User: The target is a DUF4352 domain-containing protein from Flavobacterium.

Target sequence: MKTILPYLVLMIVTIGQTDTLTTTRTYSFQNHSQLNTETIDYIQLVFKKGAIIKGKYYGNDDNIHFVADIKLKNTSQKDELSFTLHNYKFCDELSSPFKKIKCSKIENPPFEEAGEPTFSGDIIQDQIKLRRGFYYYQSRFDSMNFTLVKEE

Starting minibinder: MRLVFEVPASDISDFFRHQISFYEKLQKALKGKVDVKEIGELFKKLAKEIAEKPGAEEIEVSGDKLSLRIYYKDGKLVLVAEVKD

Modelled complex:
């Protein structure tokens, strides 16, 4: 008698999907350089089995809106985060992970290895505390404290 | 042809906070007039000169068809692009 088998198949399918579960966490940072409350940067990170597998940076400052891919420099260990940005796109409106926005790839971006901002810091519960440095001007950095605004 | 871009700033080294904005504006304005490769290379050279000369009042770099000049005046960082014939 195979009355239990349909039950097991349903449970097996459900269990199998947990190995593909991802959690997406979105963090925000208010840029205050111009007293403009509409200049918010976002970091969106995708976690799988506790590890960051990809991320995006959404930048809004100086009336320029961009999105870029996060390239991790090290596999995170004990909540460390270090990255650079790649594949920049300029966006026609406020860059946000919360709506579809038309963005265009930047041709030959000069901020690759030599001028590219670098980020290092820590993920601490619902915050990401980062220092943003600039390759050519290593004695200056920005302190940026991103706060979790959405988890899905 | 001569293009002028400016942003609020405190000194010339604020260039590094605005370099994405300057590059986007420059690339768009010079599309079809200057090879994007030259635009990128001059921008890198400008960035390097600013880093090496933090007390400079004005810095200029030149290439084949394009020259870039940057200076700080009256609370503004000003980038001037000049296209050679």
């Amino acid at each position: 008698m195979k009355t239990i088998l349909p039950y097991l198949v349903l449970m097996i399918v459900t269990i199998g999907q947990t190995d593909t579960l991802t959690t997406t966490r979105t963090y925000s940072f208010q840029n205050h350089s111009q007293l403009n409350t509409e200049t918010i940067d976002y970091i969106q990170l995708v976690f799988k089995k506790g590890a960051i597998i990809k991320g995006k940076y959404y930048g809004n400052d100086d009336n320029i809106h961009f999105v870029a891919d996060i390239k991790l420099k090290n596999t995170s260990q004990k909540d460390e985060l270090s990255f650079t940005l790649h594949n920049y796109k300029f966006c026609d409106e406020l860059s946000s992970p919360f709506k579809k926005i038309k963005c265009s790839k930047i041709e030959n971006p000069p901020f690759e290895e030599a001028g590219e901002p670098t980020f290092s810091g820590d993920i601490i519960q619902d915050q990401i505390k980062l220092r943003r440095g600039f390759y050519y001007y290593q004695s200056r950095f920005d302190s940026m404290n991103f706060t979790l605004v959405k988890e899905e | 042809m001569r293009l002028v871009f400016e942003v609020p700033a405190s000194d010339i080294s604020d260039f590094f906070r605005h370099q994405i904005s300057f590059y986007e504006k420059l690339q768009k304005a010079l599309k079809g007039k200057v090879d994007v490769k030259e635009i990128g290379e001059l921008f890198k050279k400008l960035a390097k000169e600013i880093a090496e000369k933090p007390g400079a009042e004005e810095i200029e770099v030149s290439g084949d068809k394009l020259s870039l000049r940057i200076y700080y005046k009256d609370g503004k960082l000003v980038l001037v692009a000049e296209v050679k014939d």

Model: All structures and binding outcomes here come from computation, and none from measurement.

User: The first trial changes the binder's P to V at position 8, D to E at 14 and Y to W at 23. Is it a weaker or stronger partner?

Model: Much weaker, the model suggests, with no reliable placement on the target. The binder's Y23 normally rests against target I106, P109, P110 and F111 and hydrogen-bonds to the backbone of E107 and N108. Tryptophan may be too bulky there, though the mutations aren't separated.

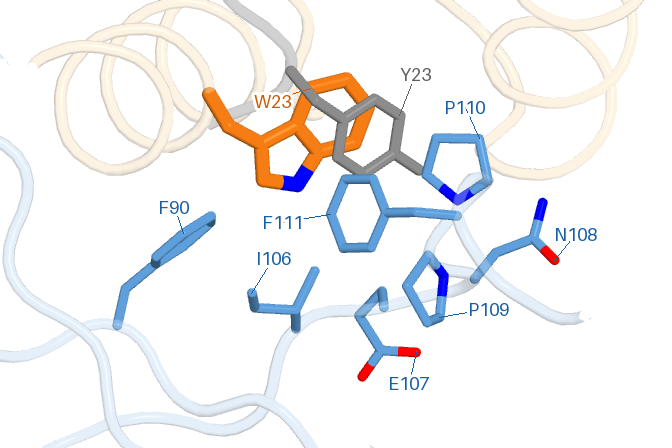
Y to W at 23, overlaid on the earlier pose near target I106 to F111, with the old side chain gray, the new orange and the target blue. Only one of the repeated predictions is pictured each time, with dashes for its possible hydrogen bonds; the text follows the consensus of the predictions, so the two can differ.

User: How would you describe the impact of F to T at 16, R to S at 17 and A to V at 47?

Model: Negative, by prediction, and the pose is uncertain. The binder gives up F16's ring against target F134, Y136 and Y137, and R17's salt bridge to target D142. Small polar replacements probably cover this aromatic patch poorly.

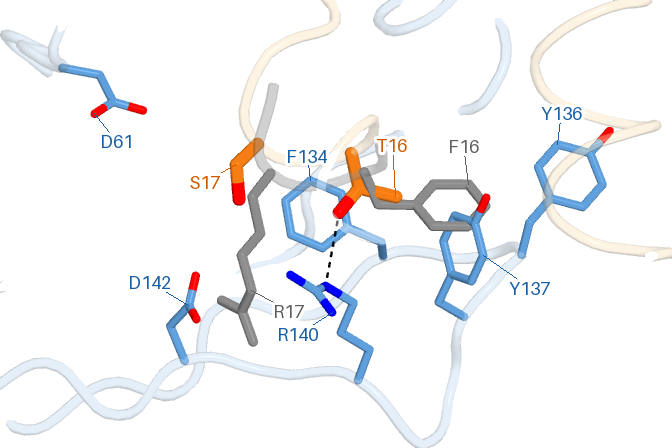
F to T at 16 and R to S at 17, near target F134, Y136, Y137 and D142.

User: Do S to V at 13 and Q to L at 27 improve recognition?

Model: No, predicted recognition worsens sharply, without a dependable pose. Neither new side chain can make the old hydrogen bonds, from S13 to target R140 and from Q27 to the target's E107 backbone, which may contribute.

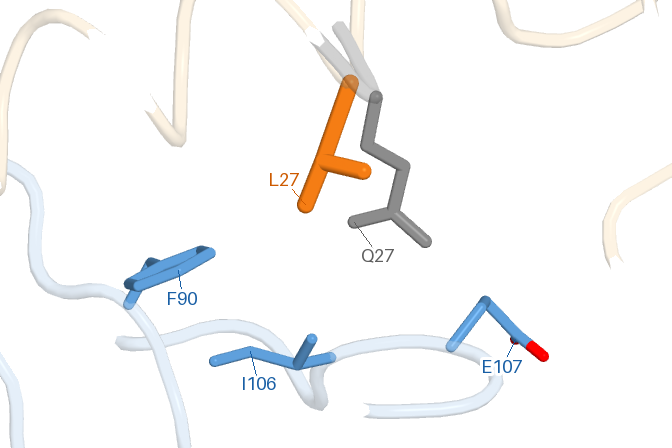
Q to L at 27, overlaid on the earlier pose near target F90, I106 and E107.

User: True or false: D to E at 11, F to E at 43 and A to L at 51 loosen binding.

Model: True, and greatly, in the prediction; no convincing pose emerges. Originally D11 pairs with target R140, F43 touches target P110 and A51 touches target Y136. A charge against proline or crowding at the tyrosine could each hurt.

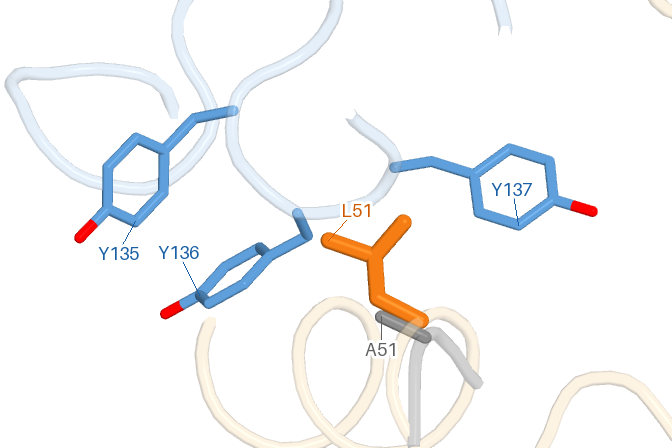
A to L at 51, overlaid on the earlier pose near target Y136 and Y137.

User: Weaker or stronger with D to N at 14 and Q to E at 19?

Model: Far weaker, it appears, and the model cannot settle on a pose. D14 only grazes target R140, while Q19 hydrogen-bonds to the target's G115 backbone. Glutamate cannot donate such a bond, a possible cause.

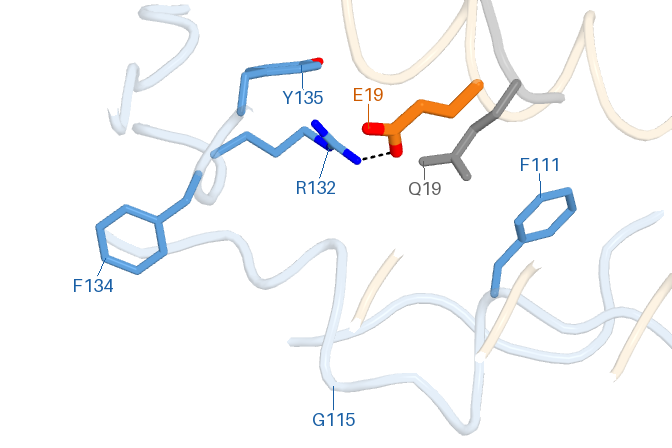
Q to E at 19, near target F111, G115 and F134.

User: What is the impact of R to S at 17, S to A at 21 and Y to F at 23?

Model: Negligible, the model indicates. S17 hydrogen-bonds to target D142 in place of the salt bridge, and A21 touches target D62 as well as I64. F23 loses the backbone hydrogen bonds but keeps the ring contacts, suggesting the ring matters more than the hydroxyl.

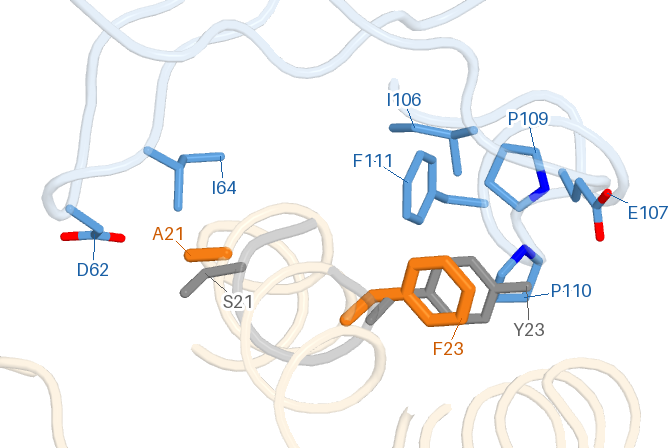
Y to F at 23 and S to A at 21, near target I64, I106 and P109 to F111.

User: Does recognition improve with P to K at 8, F to Y at 43 and A to L at 47?

Model: No; predicted recognition is about unchanged. K8 reaches target L35, Y43 keeps the contact with target P110, and L47 meets target Y136 more fully than alanine, all without evident benefit.

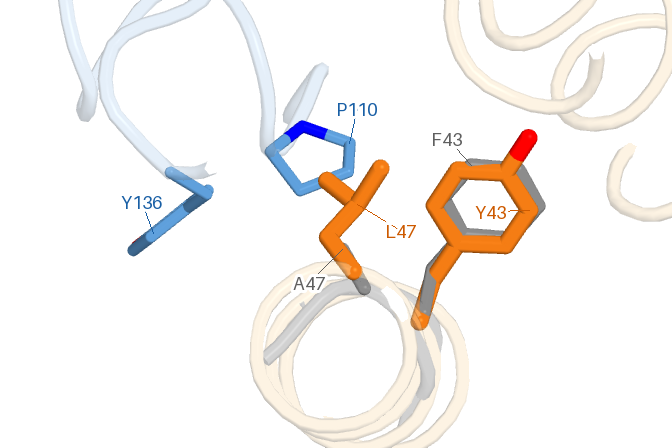
F to Y at 43 and A to L at 47, near target P110 and Y136.

User: True or false: F to H at 16, K to I at 33 and A to L at 47 weaken binding.

Model: False; computed binding is roughly equal. H16 retains target F134 and Y137, though not Y136, so a smaller ring seems acceptable. Position 33 stays off the interface, and L47 only brushes target Y136.

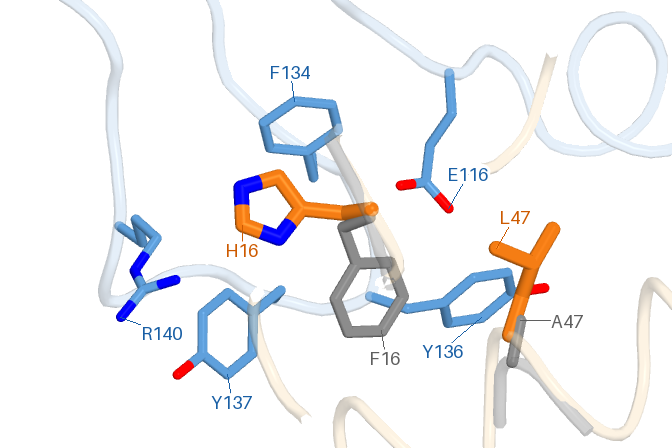
F to H at 16 and A to L at 47, near target F134, Y136 and Y137.

User: Is F to H at 16 with E to Y at 24 a weaker or stronger partner?

Model: Much stronger, by prediction, and it becomes the current lead. H16 keeps phenylalanine's aromatic neighbors. Y24 meets target I64 and F90 as glutamate did, but a ring should suit those nonpolar residues better than a charge. The binder's H18 and I20 backbone also gain hydrogen bonds to target D61. Since H16 appeared in a neutral trial, Y24 is the likelier contributor, though never tested alone.

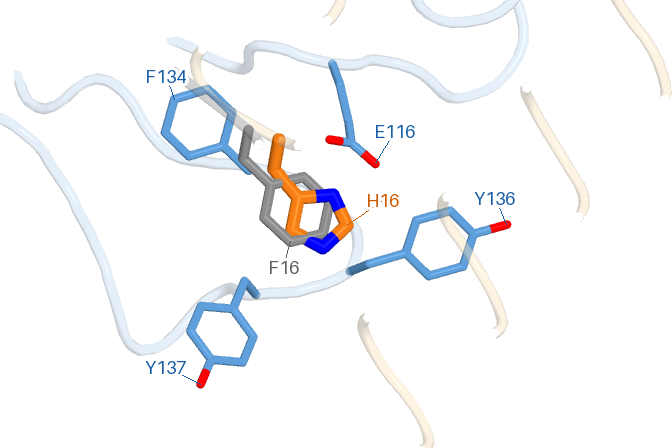
F to H at 16, near target F134, Y136 and Y137.

User: How do S to N at 21 and G to L at 40 affect the current lead?

Model: Very negatively, the model suggests, and the pose shifts. N21 still touches target I64 but loses serine's packing and backbone hydrogen bond with target D61. L40 merely skims target N108. Asparagine may be too large for this close approach.

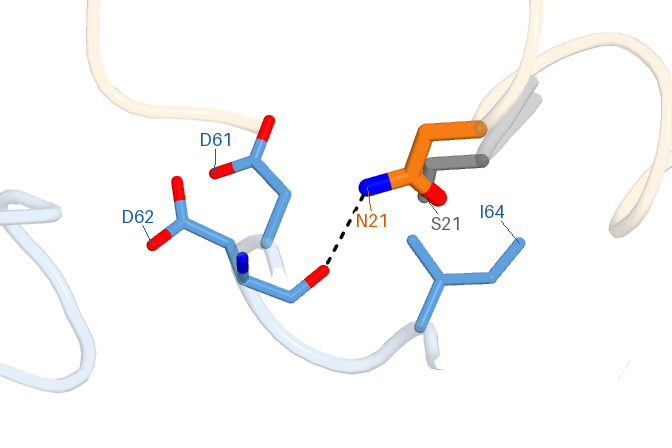
S to N at 21, near target D61, D62 and I64.

User: Do I to M at 20, K to Y at 25 and F to M at 43 improve recognition?

Model: No, modelled recognition worsens. M20 keeps target F66, Y88, F90 and F111 but loses D61, and Y25 forfeits lysine's salt bridge to target D62. M43 still touches target P110. Looser engagement of the two aspartates may be the cost.

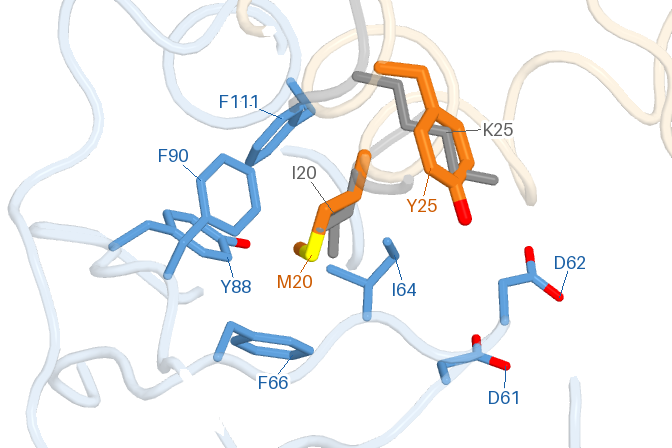
I to M at 20 and K to Y at 25, near target D61, D62, F66, Y88, F90 and F111.

User: True or false: S to A at 21 with A to Y at 47 binds less tightly than the current lead.

Model: False; it is predicted to bind more tightly and takes over as the current lead. A21 preserves serine's contacts with target D61 and I64. Y47 extends beyond target Y136 to P110, A114 and G115, and that wider coverage plausibly helps, although the mutations come together.

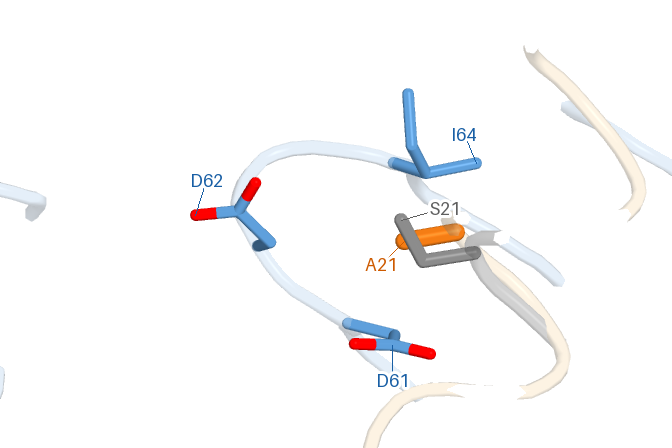
S to A at 21, near target D61, D62 and I64.

User: Weaker or stronger with V to R at 7 and G to N at 40?

Model: Weaker, the prediction says. R7 adds a salt bridge to target D62, and N40 a hydrogen bond to the target's N108 backbone. However, the binder's H18, I20 and Y23 lose target D61, Y88 and I106 respectively, so the new bonds may compromise the central fit.

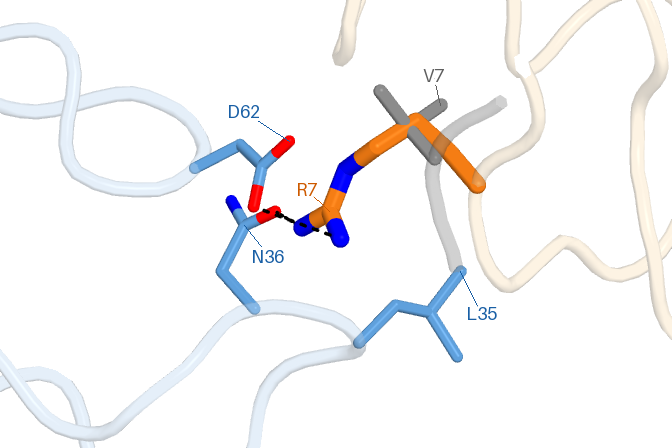
V to R at 7, near target L35, N36 and D62.

User: What is the impact of S to A at 13, F to Y at 43 and A to G at 51?

Model: Negative, in the model. A13 loses the hydrogen bond to target R140, and G51 largely lets go of target Y136 and Y137. Y43 keeps target P110 and was tolerated earlier, pointing tentatively to the smaller side chains.

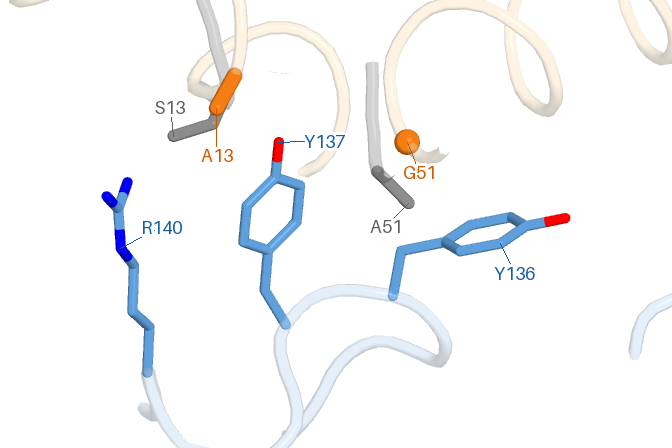
S to A at 13 and A to G at 51, near target Y136, Y137 and R140.

User: Do P to A at 8 and R to L at 17 improve recognition?

Model: No; computed recognition is essentially unaffected. Position 8 had little contact to lose. L17 still lies against target F134 and D142, and shedding the repulsion from target R140 may offset losing the D142 salt bridge.

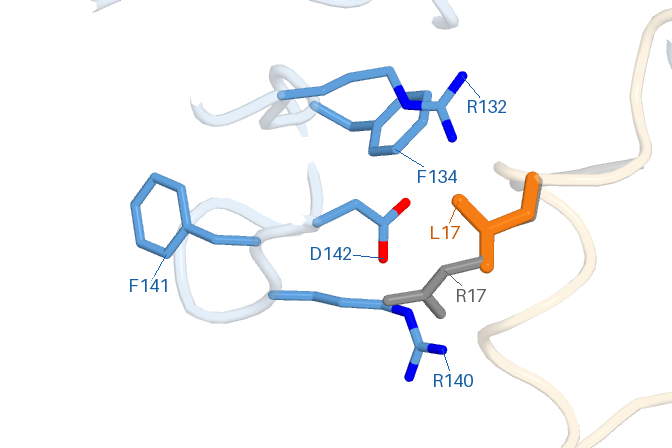
R to L at 17, near target F134, R140 and D142.

User: True or false: D to E at 11 with R to S at 17 loosens binding.

Model: True, by a large predicted margin. E11 keeps the salt bridge to target R140, but S17 loses D142 and scarcely reaches F134. The binder's H18 and I20 also lose their hydrogen bonds to target D61. S17 was tolerated in another combination, so the cause remains unresolved.

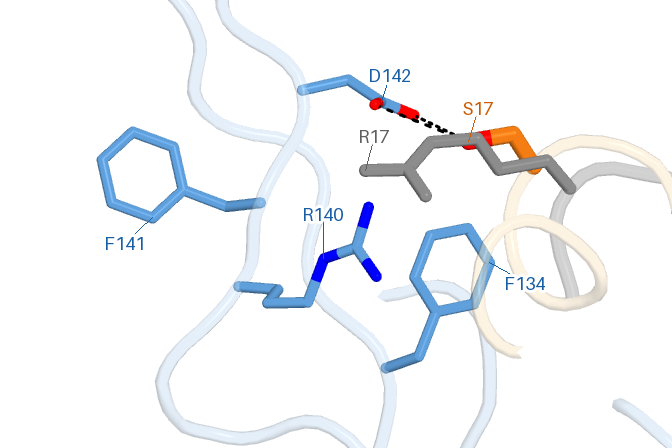
R to S at 17, near target F134, R140 and D142.

User: Is Q to G at 27 with A to E at 51 weaker or stronger?

Model: Far weaker, the model suggests. G27 loses glutamine's faint contacts, and E51 keeps target Y137 but not Y136. The pose moves, and the binder's D11 and S13 release target R140. Glycine may destabilize the helix, while glutamate probably suits the tyrosines poorly.

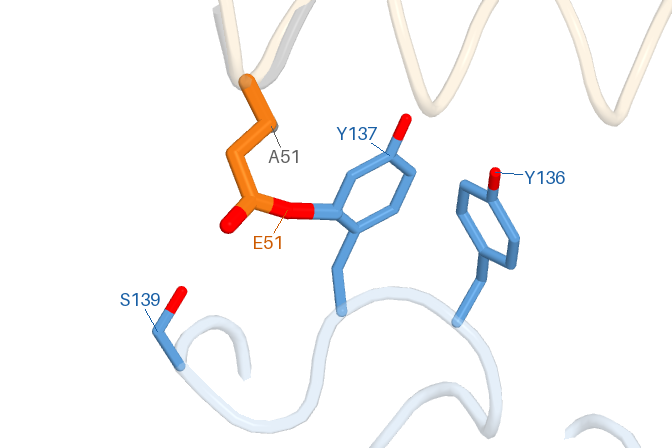
A to E at 51, with the old binder overlaid on the new pose, near target Y136 and Y137.

User: How would you describe S to L at 13, K to R at 25 and Q to Y at 27?

Model: Positive, by prediction, making this the current lead. L13 keeps target Y137 and trades its R140 hydrogen bond for packing. R25 keeps the salt bridge to target D62 and adds a hydrogen bond to its backbone. Y27 settles against target I106 and E107, hydrogen-bonding to the latter's backbone and side chain. Any of these could contribute.

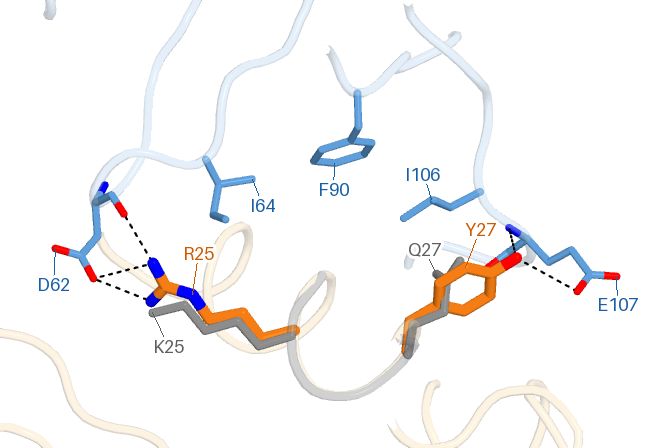
K to R at 25 and Q to Y at 27, near target D62, I64, I106 and E107.

User: Do Y to K at 23 and R to Q at 25 improve recognition?

Model: No, predicted recognition worsens greatly, and the binder shifts. K23 finds a salt bridge to target E116 but keeps only F111 of the ring's partners, while Q25 loses target D62. One new charge pair apparently cannot repay those losses.

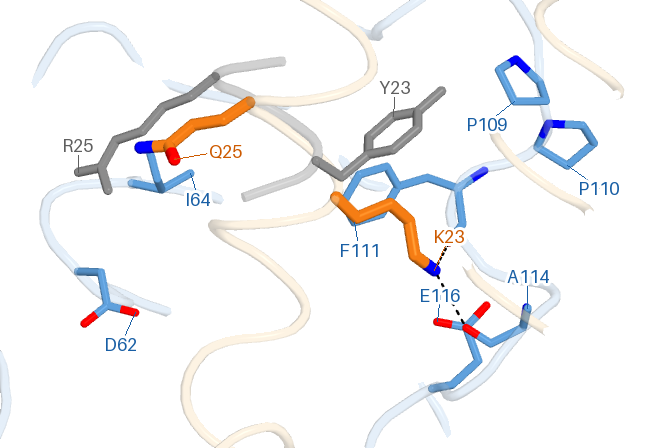
Y to K at 23 and R to Q at 25, near target D62, P109 to F111 and E116.

User: Which design is best overall, and what does this target want?

Model: The best carries L13, H16, A21, Y24, R25, Y27 and Y47. Its modelled interface is confident, and its predicted binding far exceeds the starting design's.

Final sequence: MRLVFEVPASDILDFHRHQIAFYYRLYKALKGKVDVKEIGELFKKLYKEIAEKPGAEEIEVSGDKLSLRIYYKDGKLVLVAEVKD

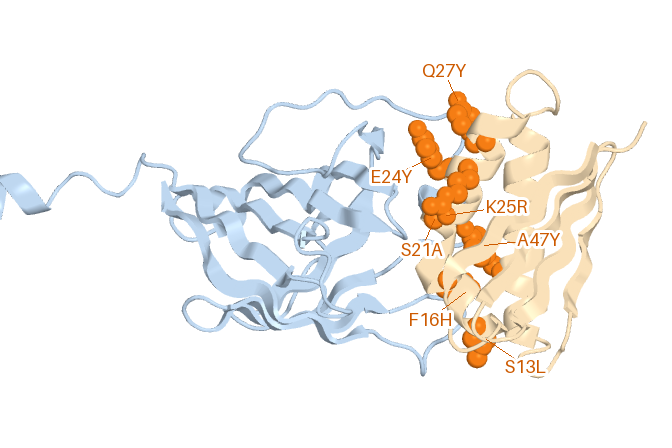
The final complex, with the target pale blue, the binder pale orange and side chains differing from the start as orange spheres.

The predictions favor a first helix rich in nonpolar and aromatic side chains: I20 against target F66, Y88, F90 and F111, tyrosine or phenylalanine at 23 against target P109 to F111, Y24 against target I64 and F90, and Y27 beside target I106 and E107. The target's F134 and Y137 suit a ring at 16, with L13 alongside.

They also favor a small residue at 21 by target D61, a positive charge at 25 for target D62, and aspartate at 11 for target R140. On the second helix, they favor rings at 43 and 47 and alanine at 51, covering target P110 and Y136.

Though inferred from combined mutations, the changes to avoid are tryptophan or lysine at 23, a larger residue at 21, glutamate at 11, 19, 43 or 51, and new polar bonds gained at the expense of central packing.